# Designing a minibinder against OLC1v1008777C1

A tryptophan sits in a short loop between helices of the target, OLC1v1008777C1 from Pentapetalae, near a strand rich in hydrophobic side chains. A 75-residue minibinder is modelled against this surface. All structures and effects here are computed, not measured, with each outcome resting on a prediction model's assessment of the interface.

Target sequence: MGKRLQKKPRILCLHGYGGSGQILEKMLKKWPEFVLTKMDLVYIDAPIVADKSSLIGRFDPPYFEWYKAFDHDLDQVNKSFDEAISDIEEQMIKLGPFDGVLGVSQGGGITGTLPGMQKQGVALTKVPKIKCVIIISGAKLGGLLFPSSPTTC

Starting binder: SDRYVVIVVDPDGNITIYELDEGTVVTIETENATARVYRDDDIIIIEIEYDDDFSGIERFVFFLEDGTVIIFVNN

Folding the sequences together gives this model.
């Protein structure tokens, strides 16, 4: 290790279905202060307004989703996913440079795809190489898997 | 950095250090979460899966640019 403290890592944070940047920030603020001061955490809202959220009553609106994962029209799912990736790249350019990405639930799924797509040159070609990803899944809020419900989708 | 390590600090303050070689997966289990840490080439991947009836995020992760990942476990 070097003798000098390195610049702290800058991490883009992607919330889950029916969340928001503000909501994710409130959730992560439960981390100890000494952890929070070691990272530069940047929160963004997903591009699509979500009309439903399991977080209603616990957190304030608005609520967002990244892409139409539950649409019965596969073309609409794929189009909205591509638009989400383009939006993320735009935000990384505006707010970056970033060292890593953190994602929860729906945002975790997107986060897991980003390094591979960047390495293959099919997305995120205008931003620095991602060095680390943090993928958070399985978290339940009030007994509901966020954003795995509803099963009726 | 030419070395990747995972440092785990449990609620009692005990420290465990793992070397993160290619092909190695470090698994950290707690009362309410499982974290898996591995690398794909020079990309560090941290996957955290929470168990049932979780009301917050209790596993705390940060990393240093020298390839070190520190995970604090809070229960």

At the start, binder strand 5 pairs with the target strand running from K131 to S137, through backbone hydrogen bonds from I44, I46, I48 and Y50. The following binder loop places I57 against the tryptophan, target W31, while binder strands 6 and 7 meet the target helix carrying F34, V35 and K38. Each candidate is made from, and compared with, the best design so far, called the baseline.

## Candidate 1: E47D, F54P, I57T

Predicted binding after E47D, F54P and I57T is far weaker. In the baseline, binder E47 rests on target I135, F54 grazes target A139 to L141, and I57 meets target W31. The candidate cannot be placed reliably, so there are no new contacts to inspect. Losing hydrophobic bulk from the loop is one possible cause.

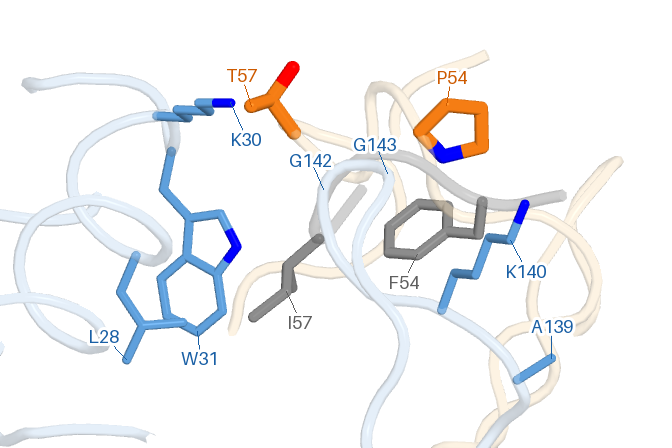
F54P and I57T near target W31, A139 and K140, with old side chains gray, new ones orange and target residues blue. Throughout, dashed lines are the polar contacts of just the one model drawn; the text goes by what most predictions agree on, which may be fewer bonds.

## Candidate 2: E47L, F60H, E65T

With E47L, F60H and E65T, the binder is predicted to grip about as well, and the baseline stays. Binder L47 keeps the contact with target I135, suggesting that it needs no charge. H60 gives up packing against target P32 and V35 and only brushes W31. Binder position 65 has no lasting contact before or after.

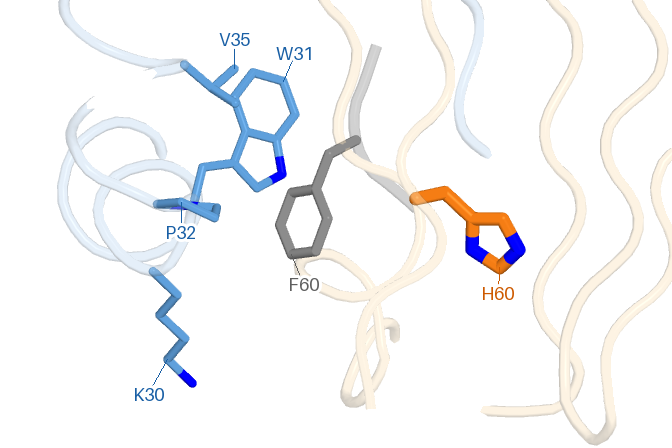
F60H beside target W31, P32 and V35.

## Candidate 3: I43Y, E49F, Y50H

Under I43Y, E49F and Y50H, modelled binding suffers badly. All three lie on strand 5, where baseline I43 touches target P115, E49 skims target S137, and Y50 lies against target I136 and A139. No dependable binding arrangement emerges. Disturbed strand packing is plausible, but no single change can be blamed.

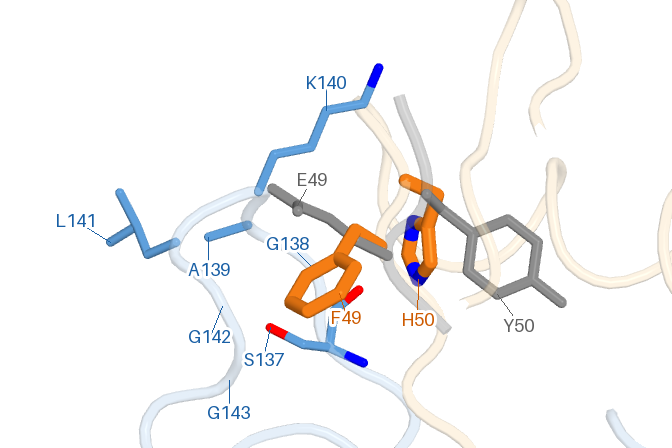
Y50H and E49F near target S137, A139 and K140.

## Candidate 4: E49V, F60H

For E49V and F60H, predicted affinity goes down. Binder V49, like the glutamate, hardly reaches target S137. On strand 6, H60 contacts target F34 and V35, where phenylalanine meets P32 and V35. Because candidate 2 tolerates F60H, suspicion falls on E49V, although the contacts do not explain the loss.

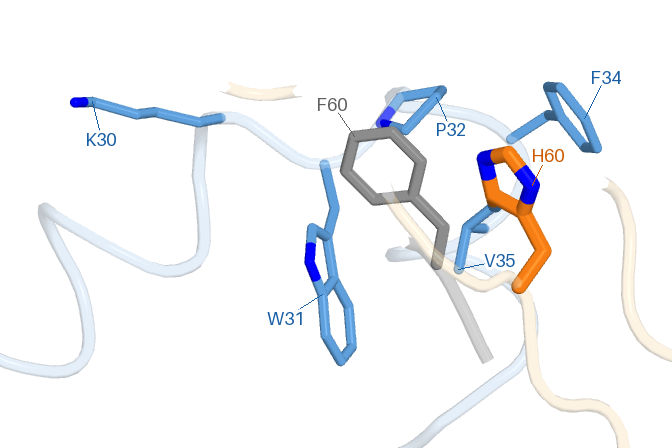
F60H beside target P32, F34 and V35.

## Candidate 5: I57L, E58D, F72M

The model suggests that I57L, E58D and F72M leave affinity far higher, making this the new baseline. In the binder loop, L57 keeps target W31 and adds M27 and L28. D58 just reaches target W31, and M72 on strand 7 retains target F34.

The binder also shifts, bringing F54 onto target V104 and V61 onto target P32 and V35, while F60 leaves V35. Leucine branches farther from the backbone than isoleucine and may fit this hydrophobic patch better, though its effect is not isolated.

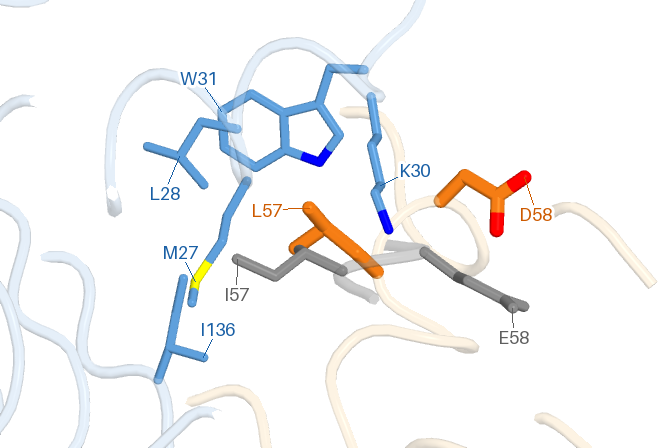
I57L and E58D near target M27, L28 and W31.

## Candidate 6: F60L, V61A

Computed binding improves after F60L and V61A, and both strand 6 changes join the baseline. Binder position 60 still only grazes target W31, while A61 keeps target V35 and trades P32 for W31. Binder Y50 gains a hydrogen bond to W31, and L57 exchanges target L28 for K30. Smaller side chains may let the binder settle around the tryptophan.

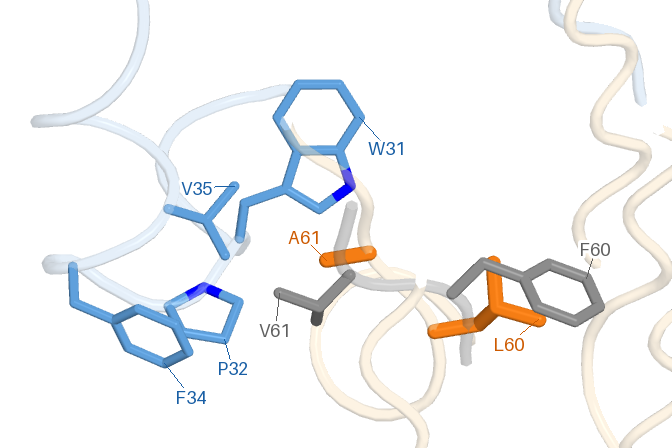
V61A and F60L beside target W31, P32 and V35.

## Candidate 7: D42G, I44F, E47D

Binding after D42G, I44F and E47D is predicted to be much weaker. Glycine removes the salt bridge from binder loop residue D42 to target K129, and the shorter D47 scarcely reaches target I135. F44 preserves both the strand pairing and the contact with target C132. New contacts, including a salt bridge from binder D41 to target K119, apparently cannot compensate.

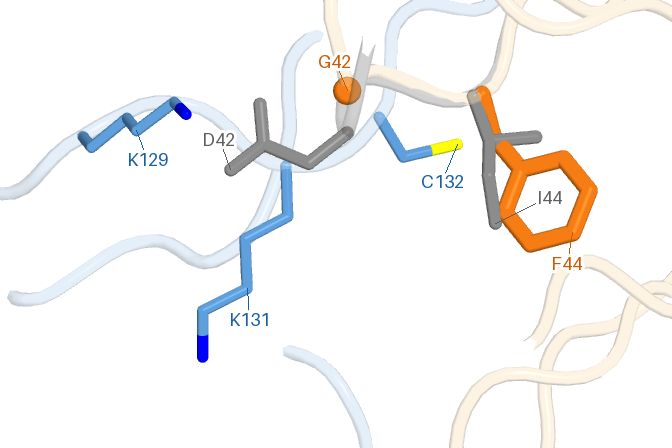
I44F and D42G near target K129, K131 and C132.

## Candidate 8: D58P, L60R, L64F

With D58P, L60R and L64F, the modelled grip is far worse. Binder P58 loses a light touch on target K30, R60 remains peripheral, and F64 swaps several glancing contacts for packing against target V35. The binder moves, breaking Y50's backbone bond to target S137. A stiffer loop or a bulkier strand 6 could be responsible.

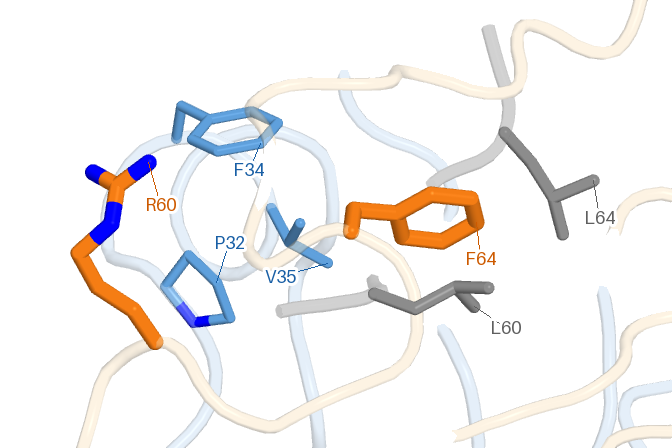
L64F and L60R near target P32, F34 and V35, with the old binder laid onto the new pose.

## Candidate 9: Y50G, L57Q, F62I

Predicted binding suffers heavily from Y50G, L57Q and F62I. All three baseline residues contact target W31, and in the shifted complex none of their replacements does. Glycine also gives up packing on target I136 and the backbone bond to S137, while polar Q57 finds no steady partner. Stripping these contacts from the tryptophan probably contributes.

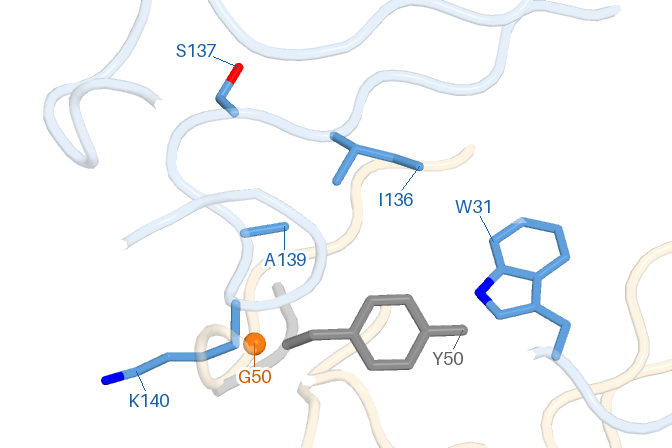
Y50G beside target W31, I136 and S137.

## Candidate 10: I45Y, I46M, E65D

For I45Y, I46M and E65D, computed affinity drops sharply. On strand 5, Y45 keeps target V133 and adds P115, while M46 holds its backbone bonds but loses packing against target I134. Binder position 65 stays marginal. Isoleucine's branched shape favors strands, so replacing it twice may be costly even with the pairing intact.

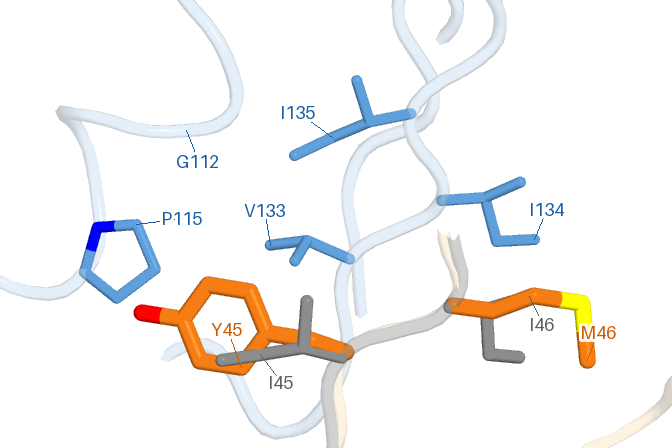
I46M and I45Y near target P115, V133 and I134.

## Candidate 11: I45Y, I46F, F62Y

The model puts affinity far lower after I45Y, I46F and F62Y. Binder Y45 and F46 still meet target V133 and I134, respectively. Y62, however, only brushes target M39, whereas phenylalanine lies against W31, M39 and I134. The added hydroxyl may suit this nonpolar spot poorly, but I45Y, shared with candidate 10, is also suspect.

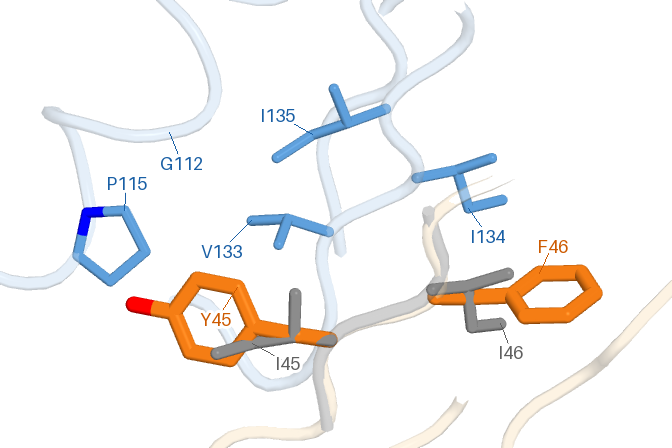
I46F and I45Y beside target V133, I134 and I135.

## Candidate 12: Y50T, D53S

Expected binding deteriorates after Y50T and D53S. Binder T50 keeps the backbone bond to target S137 but loses the hydrogen bond to W31 and the packing against I136. In the binder loop, neutral S53 cannot continue aspartate's salt bridge with target R58. Either the lost reach or the lost charge could account for the decline.

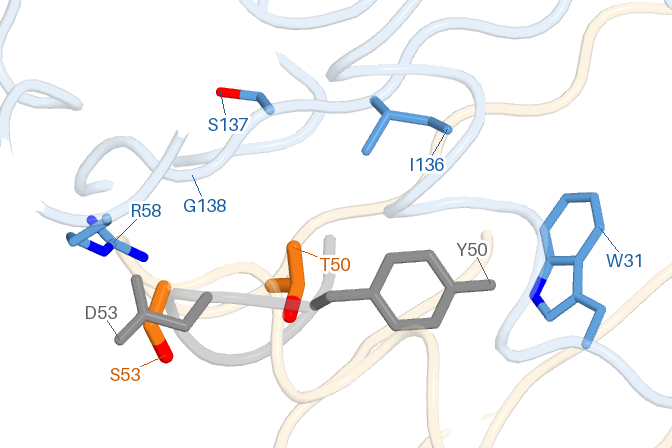
Y50T and D53S near target W31, R58 and I136.

## Candidate 13: F62I, F63D

Predicted binding after F62I and F63D is far weaker. Baseline F63 lies along the target helix at F34, V35, K38 and M39; aspartate makes no lasting contact. The binder shifts, and position 62 leaves target W31, M39 and I134 for C132. A small, charged side chain likely makes a poor substitute for a ring on this largely hydrophobic face.

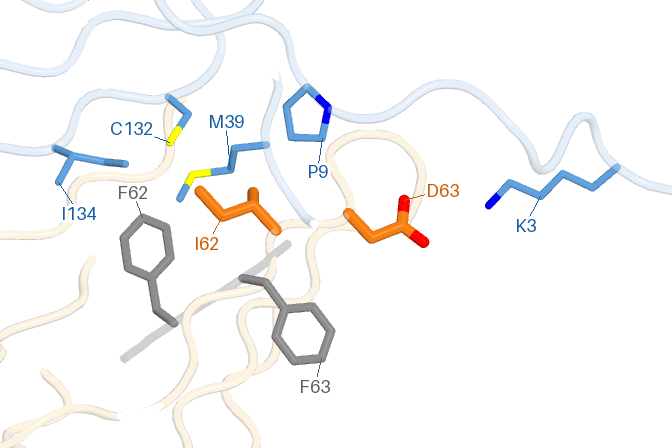
F62I and F63D near target M39, C132 and I134, with the old binder laid onto the new pose.

## Candidate 14: I48L, F54V, L57E

With I48L, F54V and L57E, the binder is expected to grip far less well. L48 retains the strand pairing and adds target I136. Baseline F54 spans target M27, V104, I136 and L141, but valine merely skims M27 and L28. Charged E57 lets go of target K30 and W31. The loop seems to depend on sizeable hydrophobic side chains.

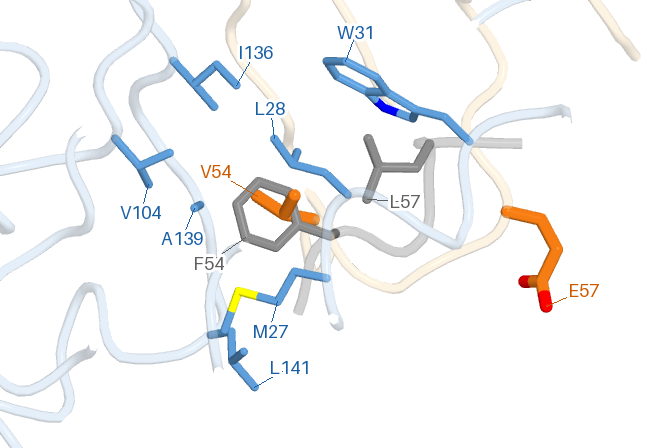
F54V and L57E near target M27, W31, V104 and I136.

## Candidate 15: E49T, D52E, F62V

Under E49T, D52E and F62V, modelled binding improves, and all three enter the baseline. Binder T49 turns a faint contact with target S137 into a hydrogen bond, while E52 stays peripheral. V62 releases target M39 but keeps W31 and I134, so a ring appears unnecessary there.

Elsewhere, binder L60 gains a backbone hydrogen bond to target W31, and E65 forms a salt bridge with target K38. These polar contacts may together explain the gain.

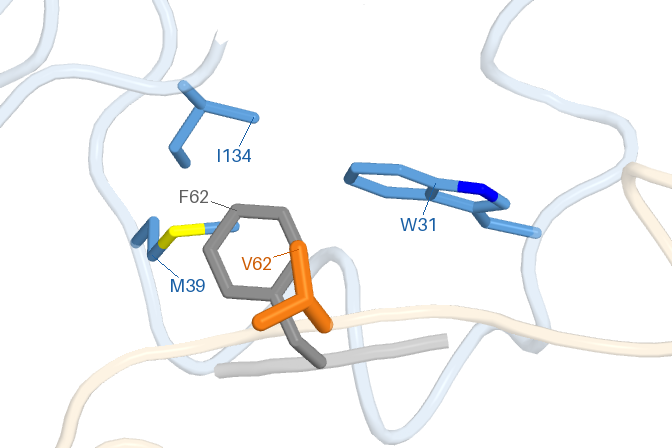
F62V beside target W31, M39 and I134.

## Candidate 16: R3D, A61V, F63M

For R3D, A61V and F63M, predicted affinity falls steeply. Binder position 3 has no steady target contact either way. M63 keeps only target K38 from phenylalanine's broad footprint, and V61 trades target W31 for P32. Binder L60 and V62 also lose their hold on W31, suggesting that strand 6 seats less well.

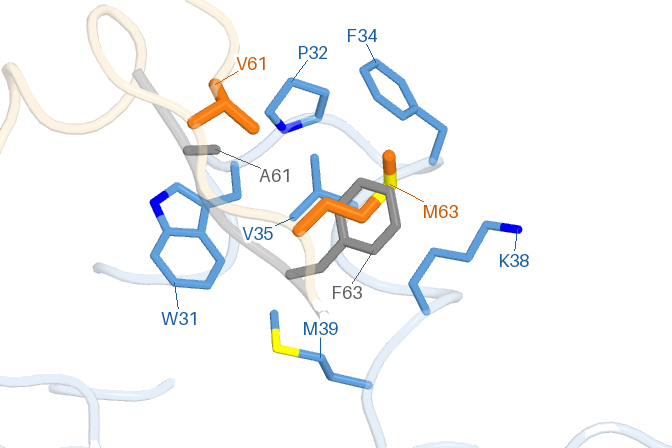
F63M and A61V near target W31, F34, V35 and K38.

## Candidate 17: T49L, F63M, E65D

The model suggests that T49L, F63M and E65D leave affinity much lower. Binder L49 touches target S137 but has no hydroxyl for the hydrogen bond. In the shifted complex, M63 loses the target helix and the shorter D65 loses the salt bridge to target K38. Each loss may contribute.

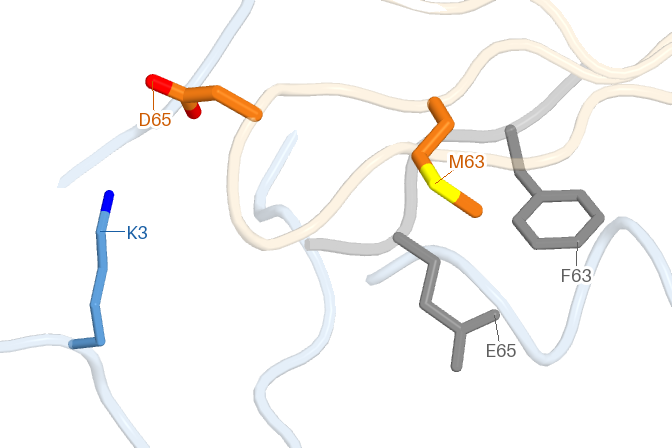
F63M and E65D with target K3, the old binder laid onto the new pose.

## What this target wants from a binder

Candidate 15 is the best design overall, with predicted binding far stronger than at the start. It carries E49T, D52E, I57L, E58D, F60L, V61A, F62V and F72M.

Final binder: SDRYVVIVVDPDGNITIYELDEGTVVTIETENATARVYRDDDIIIIEITYDEDFSGLDRLAVFLEDGTVIIMVNN

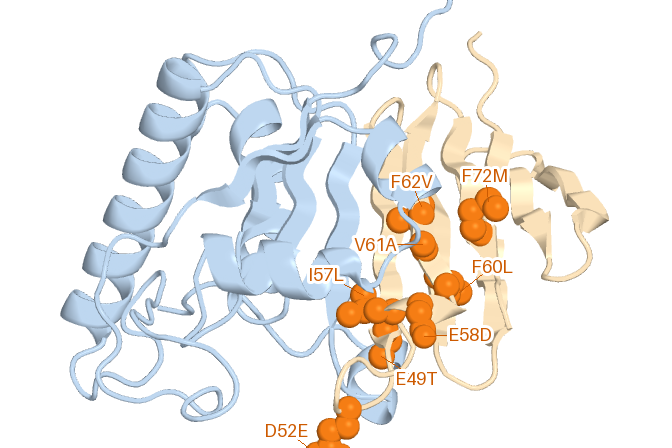
The final complex, with the target pale blue, the binder pale orange and side chains that differ from the start as orange spheres.

The predictions favor a binder strand paired with target K131 to S137, with isoleucines at binder positions 43 to 46 and 48. At its end, they favor a small hydroxyl-bearing residue at 49 for target S137 and a tyrosine at 50 reaching target W31 and I136.

They also favor hydrophobic cover on and around target W31: phenylalanine at binder position 54, leucine at 57, a small alanine at 61 and a nonpolar residue at 62, where valine suffices. Binder F63 covers the neighboring target helix, while acidic D42 and E65 meet target K129 and K38.

Designs fare worse in the predictions when they put polar residues at binder position 57, shrink 50 or 54, replace the ring at 63, shorten 47 or 65 to aspartate, or add aromatics at 43 to 46. Because every candidate combines changes, each of these single-position preferences remains an inference.